Engineer: A glutamate juts from a helix of our target, the thiamin/hydroxymethyl pyrimidine-binding YkoF putative domain-containing protein from Moorellaceae.

The target sequence: MMLACQLSLYPLGTAAYTPVIKEAVAALEQSGVEVEVNAMSTIIRGEEEAIWRAARQLFRVAADRGEAVLIMTVSNRCGCKVATG

The starting antibody Fv: VH: QVHLVQSGAEVKKPGASVKVSCKASGYTSTSYYMHWVRQAPGQRLEWMGWIYLKYGDTRYSQKFQDRVTITRDTSASTAYMELSSLRSEDTAVYYCALNSYRTLGFIFPIWGQGTMVTVSS VL: DIVMTQSPDSLAVSLGERATINCKSSQNLYRSYVEKNYLAWYQQKPGQPPKLLFYWASTRASGVPDRFSGSGSGTDFTLTISSLQAEDVAVYYCHQSYSGDNTFGGGTKVEIK

Structure prediction before any mutation:
Amino acid sequence: MMLACQLSLYPLGTAAYTPVIKEAVAALEQSGVEVEVNAMSTIIRGEEEAIWRAARQLFRVAADRGEAVLIMTVSNRCGCKVATG
Amino acid sequence: QVHLVQSGAEVKKPGASVKVSCKASGYTSTSYYMHWVRQAPGQRLEWMGWIYLKYGDTRYSQKFQDRVTITRDTSASTAYMELSSLRSEDTAVYYCALNSYRTLGFIFPIWGQGTMVTVSS
Amino acid sequence: DIVMTQSPDSLAVSLGERATINCKSSQNLYRSYVEKNYLAWYQQKPGQPPKLLFYWASTRASGVPDRFSGSGSGTDFTLTISSLQAEDVAVYYCHQSYSGDNTFGGGTKVEIK
């Protein structure tokens, strides 16, 4: 099953949260899913199990540095490689 | 300080499986990736997969994903790599290598000593 | 897969002279938002595991002598030994981890002339 997932990561208790987010996104791009980074969020697309593994790894990278919140929006409506318009 | 010790050399027949262990010592963190990399005689290094030791998540190379299984025992600080359906071309030295979760990219400052696996009929 | 091509395959250099090893990737290894090239260099002597020399193309690993330098960006990378020593006889590998299916170069064997 192909999924699309919007990810918003919020490291807590650090003034330097931008480096944490950039490091987490870089690790995500090595996960084997399609990654789209934009000004508002990060979108990932791919096979369901790959999406869950990628999202878990993103959060674990952040959680190992400190407390974090991850907000996920998951849809099976379009998990294809369609570019955003 | 961190030292990786692998299990001893193995001789296998085609079609068998092999399981190599890699024990980490001298470090208290489990927040790291253990990678497996092999090298056939006279050939380049070839990445096989990783496990994140703390949570047990894995990723496998496309080449090996149907035959490799990487597991861990966090209480023993040990990772395992099992390769099934062995062929003569699987004759190689198998290395474990440590990668910190905080370092961008797969960077391997610490390697095990290597385990020779010989597959012969 | 990202193909990593090293040149030359082997190199003979007199003691104290300069050795230059080239590595070319089939794809750009640079990520602008973290400003890093996902390229590392390893040294391997017979019967030993690889030893990390450089990561992010030009960042020196701990304990690596000053005579070694790493340079380059994008698709073209260079490892340089400014004054070859006897202990530098080894095979050198470049490695990309831009993709999760990370790959090594074919190696460059460095010998004393």
């Amino acid at each position: 099953m192909m999924l699309a997932c919007q990810l918003s990561l919020y490291p807590l208790g650090t003034a330097a949260y931008t480096p944490v987010i950039k490091e987490a996104v870089a690790a995500l791009e090595q996960s084997g899913v399609e990654v789209e980074v934009n000004a508002m969020s990060t979108i990932i697309r791919g096979e369901e199990e790959a999406i869950w593994r990628a999202a878990r790894q993103l959060f674990r990278v952040a959680a190992d540095r400190g407390e974090a919140v991850l907000i996920m929006t998951v849809s099976n409506r379009c998990g294809c490689k369609v570019a955003t318009g | 300080q961190v030292h990786l010790v692998q299990s001893g050399a193995e001789v296998k027949k085609p079609g068998a499986s092999v399981k190599v262990s890699c024990k980490a010592s001298g470090y208290t963190s489990t927040s790291y990736y253990m990678h497996w990399v092999r090298q056939a005689p006279g050939q380049r290094l070839e990445w096989m997969g990783w496990i994140y030791l703390k949570y047990g998540d894995t990723r496998y190379s496309q080449k090996f994903q149907d035959r490799v299984t990487i597991t861990r025992d966090t209480s023993a600080s040990t990772a395992y790599m099992e390769l099934s359906s062995l062929r003569s071309e699987d004759t190689a030295v198998y290395y474990c290598a440590l990668n910190s979760y905080r370092t961008l990219g797969f960077i391997f400052p610490i390697w095990g000593q290597g385990t020779m696996v010989t597959v012969s009929s | 897969d990202i193909v990593m091509t090293q040149s030359p395959d082997s190199l003979a250099v007199s003691l104290g002279e300069r050795a230059t090893i080239n590595c070319k990737s089939s794809q750009n290894l640079y990520r602008s938002y973290v400003e890093k090239n996902y390229l590392a260099w390893y040294q391997q002597k017979p019967g030993q595991p690889p030893k990390l020399l450089f990561y992010w193309a030009s960042t020196r690993a701990s304990g690596v002598p000053d005579r070694f330098s790493g340079s380059g960006s994008g698709t073209d990378f260079t490892l340089t030994i400014s004054s070859l020593q006897a202990e530098d006889v080894a095979v050198y590998y470049c490695h990309q981890s831009y993709s999760g299916d990370n790959t090594f170069g074919g190696g460059t064997k460095v010998e004393i002339k």

Analyst: Every structure and outcome here is predicted, and none is measured. H: and L: mark the antibody's heavy and light chains, numbered sequentially, while target residues have no prefix. The starting design, our current lead, has no reliable pose.

Engineer: What do L:Tyr38→Gln and L:Gly100→Asn do?

Analyst: This variant underperforms in silico. With these CDR-L1 and CDR-L3 mutations the pose stays uncertain, so contacts cannot explain why.

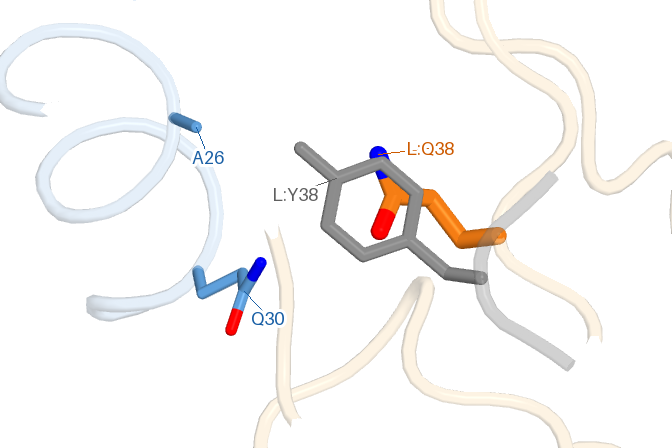
L:Tyr38→Gln, with the old side chain gray, the new one orange, and target Ala26 and Gln30 blue. Dashes in these pictures mark polar contacts in a single prediction; the discussion ignores those that don't recur across predictions.

Engineer: And H:Lys54→Tyr in CDR-H2?

Analyst: It is inferior by the score. A ring replaces a positive charge, still with no dependable pose to interpret.

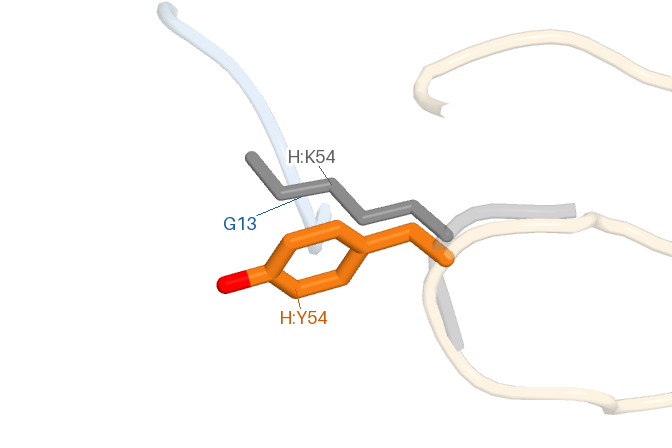
H:Lys54→Tyr near Gly13, with the old binder overlaid on the new pose.

Engineer: What about H:Leu104→Phe with L:Gly100→Gln?

Analyst: The pair underperforms in silico. Both CDR3 loops gain bulk, and the antibody's placement remains unresolved.

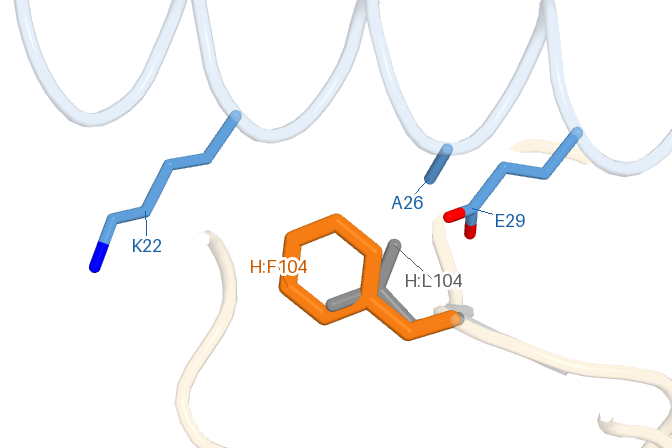
H:Leu104→Phe near Lys22, Ala26 and Glu29, with the old binder overlaid on the new pose.

Engineer: And H:Phe106→Thr in CDR-H3?

Analyst: It outperforms the start in silico and becomes the current lead. A credible pose appears, with the threonine grazing Gln30. The smaller side chain may let the loop settle against the helix.

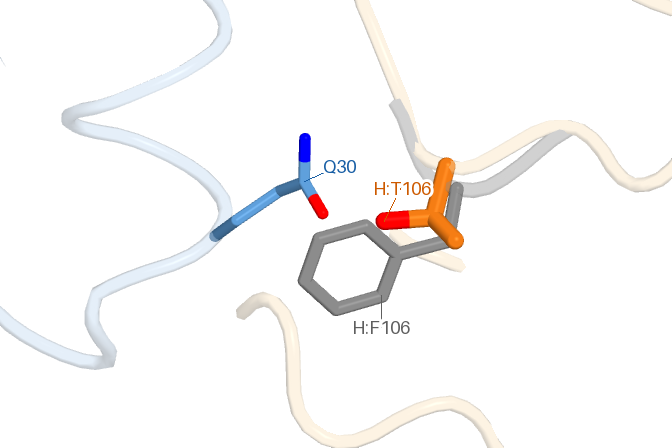
H:Phe106→Thr near Gln30, with the old binder overlaid on the new pose.

Engineer: How does L:Tyr38→Arg fare?

Analyst: The modelled interface improves, and arginine is kept. Tyrosine's packing and hydrogen bond with Glu29 give way to a salt bridge, suggesting that this acid favors an opposite charge. CDR-H3 also gains packing against Lys22, Glu23 and Asp64, while Gln30 loses heavy-chain contacts.

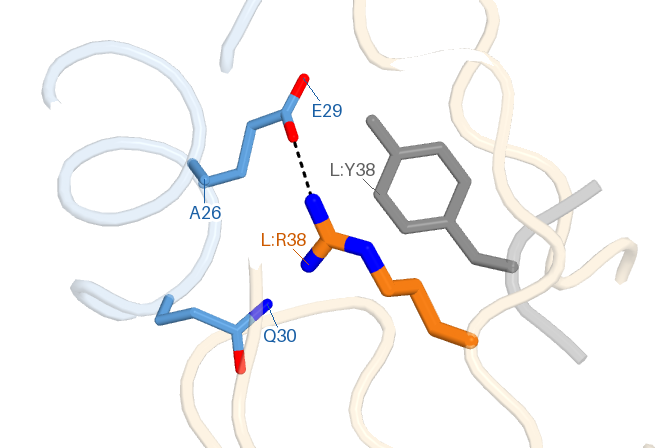
L:Tyr38→Arg with Ala26, Glu29 and Gln30.

Engineer: And H:Arg102→Ser in CDR-H3?

Analyst: The modelled interaction gets weaker. Arginine rests against Glu23, though near the similarly charged Arg65, whereas serine hardly reaches either. H:Tyr101 also leaves Val61 and Asp64. The lost packing probably outweighs any relief from repulsion.

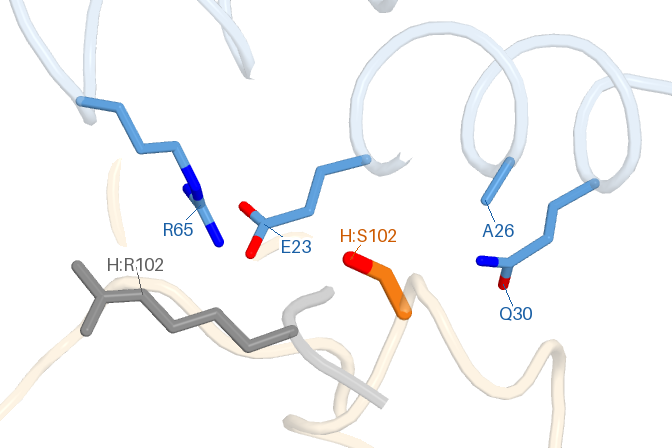
H:Arg102→Ser with Glu23, Ala26, Gln30 and Arg65.

Engineer: What about H:Tyr52→Leu with H:Tyr101→Leu?

Analyst: This variant is superior by the score, so both carry forward. In CDR-H2, H:Leu52 trades a hydrogen bond with Asp64 for packing against Gln57. In CDR-H3, H:Leu101 meets Ala27 instead of Glu23, Val61 and Asp64. Compact hydrophobic side chains may fit better, but neither mutation can be credited alone.

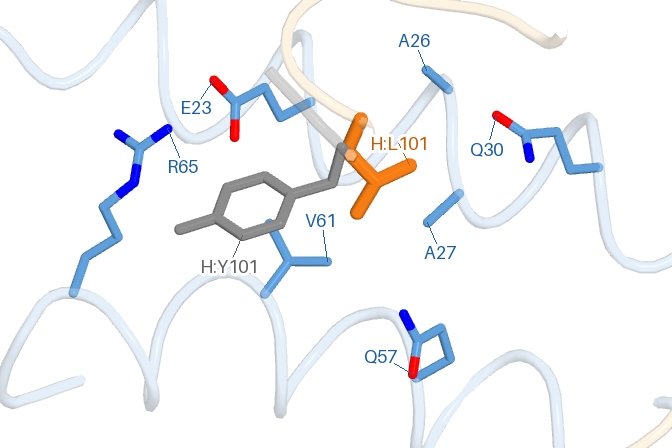
H:Tyr101→Leu amid target residues including Glu23, Ala27 and Val61.

Engineer: And H:Leu101→His with H:Arg102→His?

Analyst: The modelled interface deteriorates. The pose shifts, H:His101 loses the Ala27 contact, and H:His102 makes a hydrogen bond to Glu23 where arginine now forms a salt bridge. Packing around Lys22 also drops away. Either mutation could be responsible.

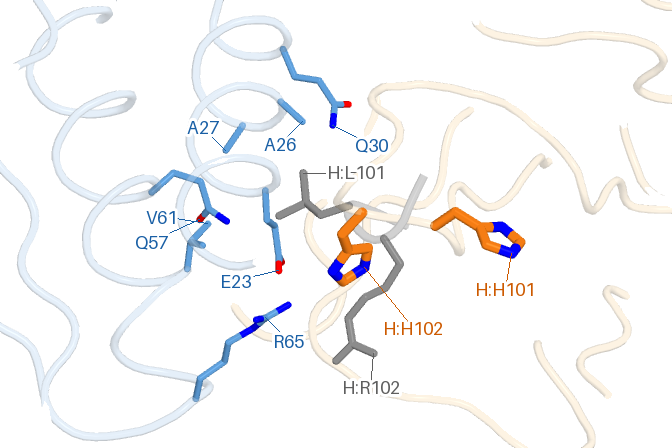
H:Leu101→His and H:Arg102→His amid target residues including Glu23, Ala27 and Arg65.

Engineer: What does L:Arg31→Asn do in CDR-L1?

Analyst: It underperforms the current lead in silico. Packing and a salt bridge with Glu29 shrink to a hydrogen bond, so a neutral partner seems a poor substitute for positive charge.

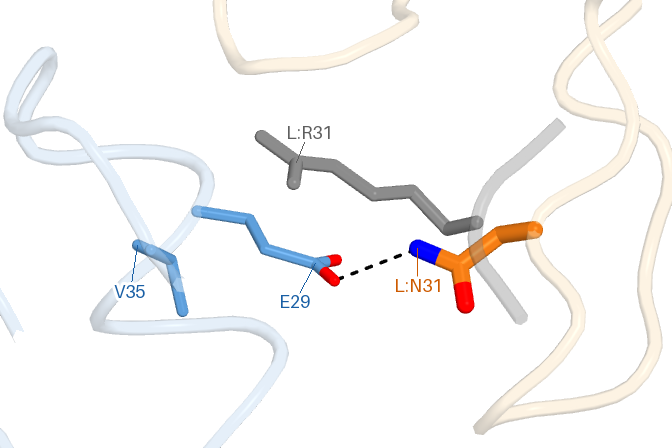
L:Arg31→Asn with Glu29 and Val35.

Engineer: And H:Asp57→Glu with H:Gly105→Ser?

Analyst: Together they are inferior by the score. The longer CDR-H2 acid keeps the salt bridges to Arg56 and Arg60 and reaches Arg53, while serine loses glycine's faint contact with Ala26 and Gln30. The cost may lie elsewhere, as H:Leu52 leaves Gln57 and L:Tyr33 leaves Ile21 and Lys22.

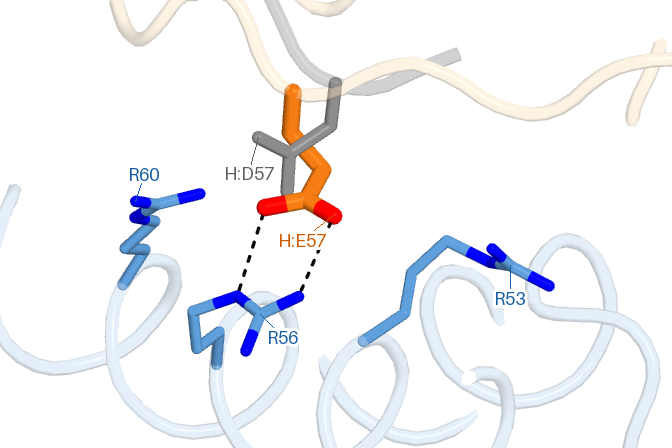
H:Asp57→Glu with Arg53, Arg56 and Arg60.

Engineer: How about L:Arg38→Leu?

Analyst: The modelled interaction gets much weaker. Leucine touches Glu29 but cannot form the salt bridge, and packing along Ile21, Lys22 and Glu23 recedes. A greasy side chain probably suits that carboxylate poorly.

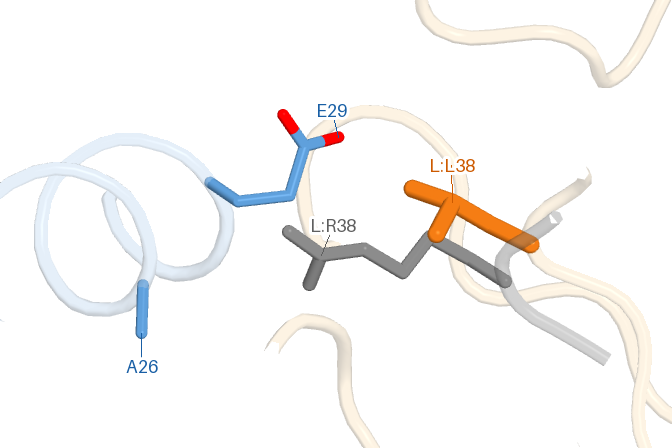
L:Arg38→Leu with Ala26 and Glu29.

Engineer: And L:Gly100→Ala?

Analyst: It is about level by the score, so glycine stays. Alanine turns a glancing contact with Gln30 into packing, while L:Tyr33 moves from Ile21 and Lys22 to Glu29. These changes may cancel out.

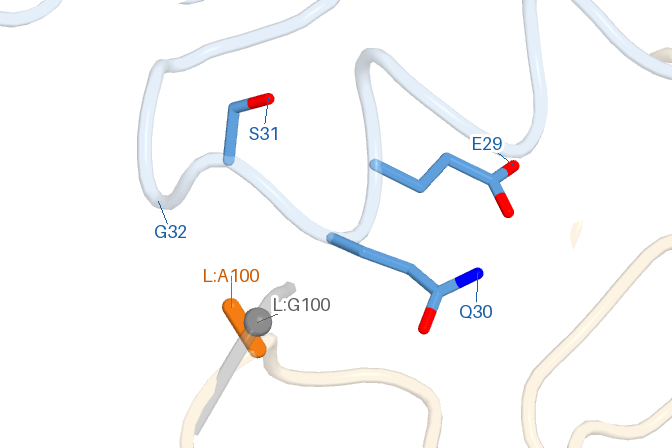
L:Gly100→Ala with Glu29, Gln30, Ser31 and Gly32.

Engineer: What happens with L:Arg38→Glu?

Analyst: The modelled interface deteriorates sharply. The salt bridge is replaced by an acid beside Glu29, which presumably repels it, and packing on Ile21, Lys22 and Glu23 again recedes.

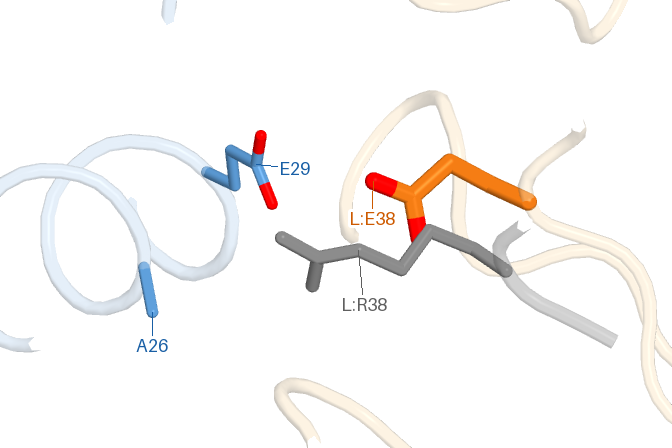
L:Arg38→Glu with Ala26 and Glu29.

Engineer: And H:Arg59→Asn with L:Tyr33→Val?

Analyst: This pair underperforms in silico. In CDR-H2, asparagine only brushes Ser31, which arginine lies against. In CDR-L1, valine keeps Val25 and Val37 but loses Ile21 and Lys22. Shorter reach at either position could explain it.

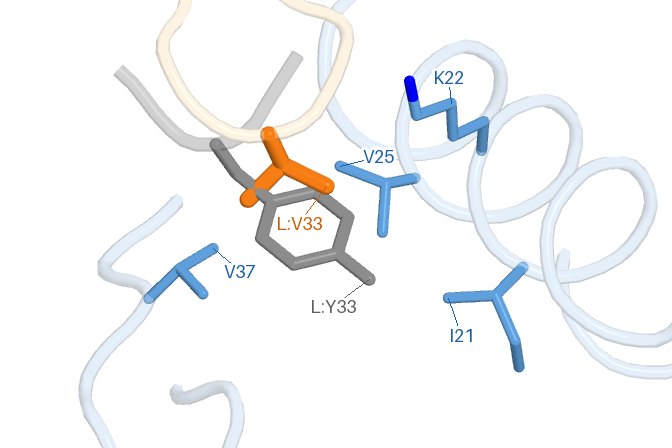
L:Tyr33→Val with Ile21, Lys22, Val25 and Val37.

Engineer: What about H:Ser100→Asp with H:Ile107→Glu in CDR-H3?

Analyst: The modelled interaction gets stronger, making this the current lead. Neither position holds a target contact before or after, so the effect may be indirect. H:Thr30 gains packing against Asp64, and H:Ser31 and H:Arg102 gain contacts with Glu23. Meanwhile H:Thr106 loses a hydrogen bond to Gln30, and L:Arg38 its salt bridge.

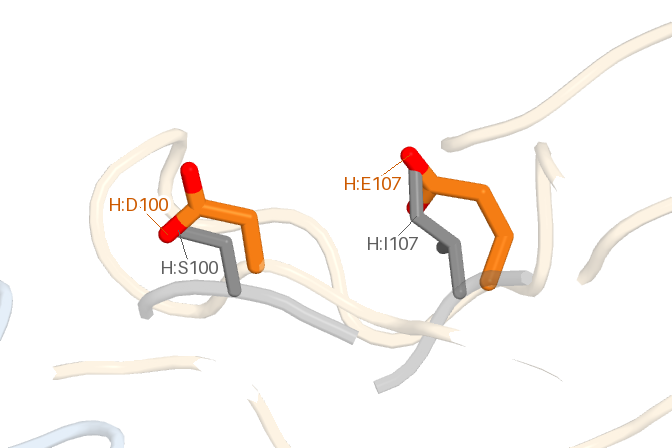
H:Ser100→Asp and H:Ile107→Glu, with no target residue close enough to draw.

Engineer: And L:Arg38→Glu on this background?

Analyst: It is far inferior by the score. Arginine now only skims Ala26 and Glu29, and glutamate makes no lasting contact. CDR-L1 loses packing on Ile21 and Lys22. Direct contacts hardly explain so large a drop, but charge may matter at a distance.

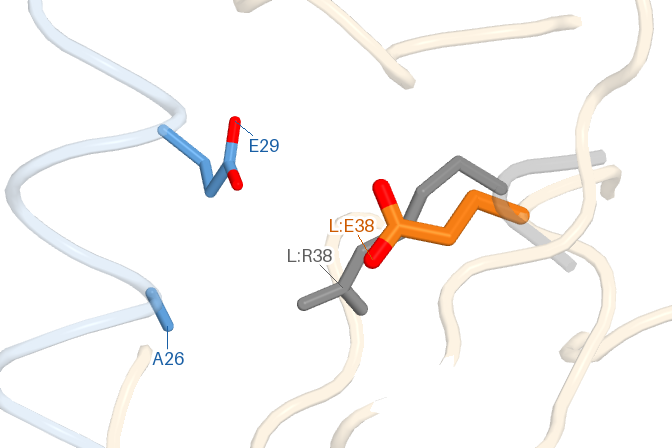
L:Arg38→Glu with Ala26 and Glu29.

Engineer: How about H:Arg102→Trp with L:Val34→Phe?

Analyst: The modelled interface deteriorates. Tryptophan adds Pro19 to the Glu23 and Arg65 contacts, and phenylalanine spreads from Lys22 to Val25, Ala26 and Glu29. However, H:Leu52 leaves Gln57 and L:Tyr33 leaves Ile21. The added bulk or the lost charge near Glu23 may be responsible.

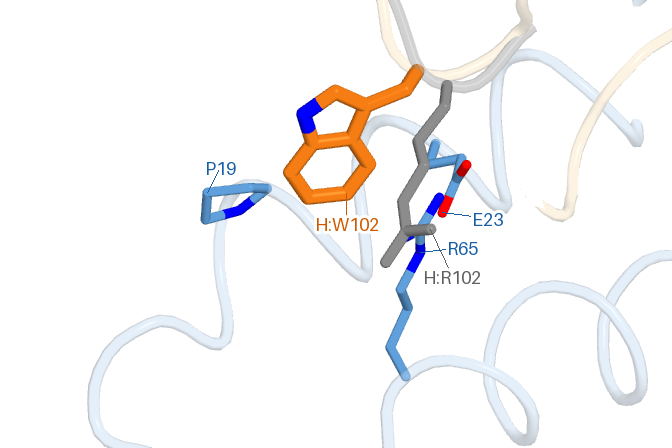
H:Arg102→Trp with Pro19, Glu23 and Arg65.

Engineer: Which design comes out best?

Analyst: The one carrying H:Tyr52→Leu, H:Ser100→Asp, H:Tyr101→Leu, H:Phe106→Thr, H:Ile107→Glu and L:Tyr38→Arg. It far outperforms the start in silico, with a confidently predicted interface.

Its sequence: VH: QVHLVQSGAEVKKPGASVKVSCKASGYTSTSYYMHWVRQAPGQRLEWMGWILLKYGDTRYSQKFQDRVTITRDTSASTAYMELSSLRSEDTAVYYCALNDLRTLGTEFPIWGQGTMVTVSS VL: DIVMTQSPDSLAVSLGERATINCKSSQNLYRSYVEKNRLAWYQQKPGQPPKLLFYWASTRASGVPDRFSGSGSGTDFTLTISSLQAEDVAVYYCHQSYSGDNTFGGGTKVEIK

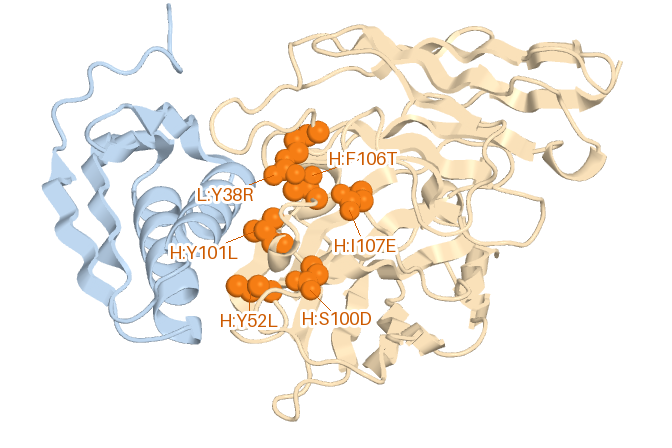
The final complex, with the target pale blue, the binder pale orange and mutated side chains as orange spheres.

Engineer: What does this target want from a binder?

Analyst: The predictions favor matched charges. Glu29 suits arginines, with L:Arg31 bridging it and L:Arg38 nearby. H:Asp57 pairs with Arg56 and Arg60, H:Lys54 and H:Tyr55 engage Asp64, and H:Arg102 lies against Glu23.

For packing, they favor the ring of L:Tyr33 across Ile21, Lys22, Val25 and Val37, and the small H:Thr106 at Gln30. Leucines fill in: H:Leu52 at Gln57, H:Leu101 at Ala26 and Ala27, and H:Leu104 at Lys22 and Glu23. H:Asp100 and H:Glu107 are favored as a pair without steady target contact.

Above all, the predictions argue against replacing L:Arg38 with leucine or glutamate. They also disfavor short neutral replacements for L:Arg31 or H:Arg102, and extra contact from larger side chains does not by itself improve a design.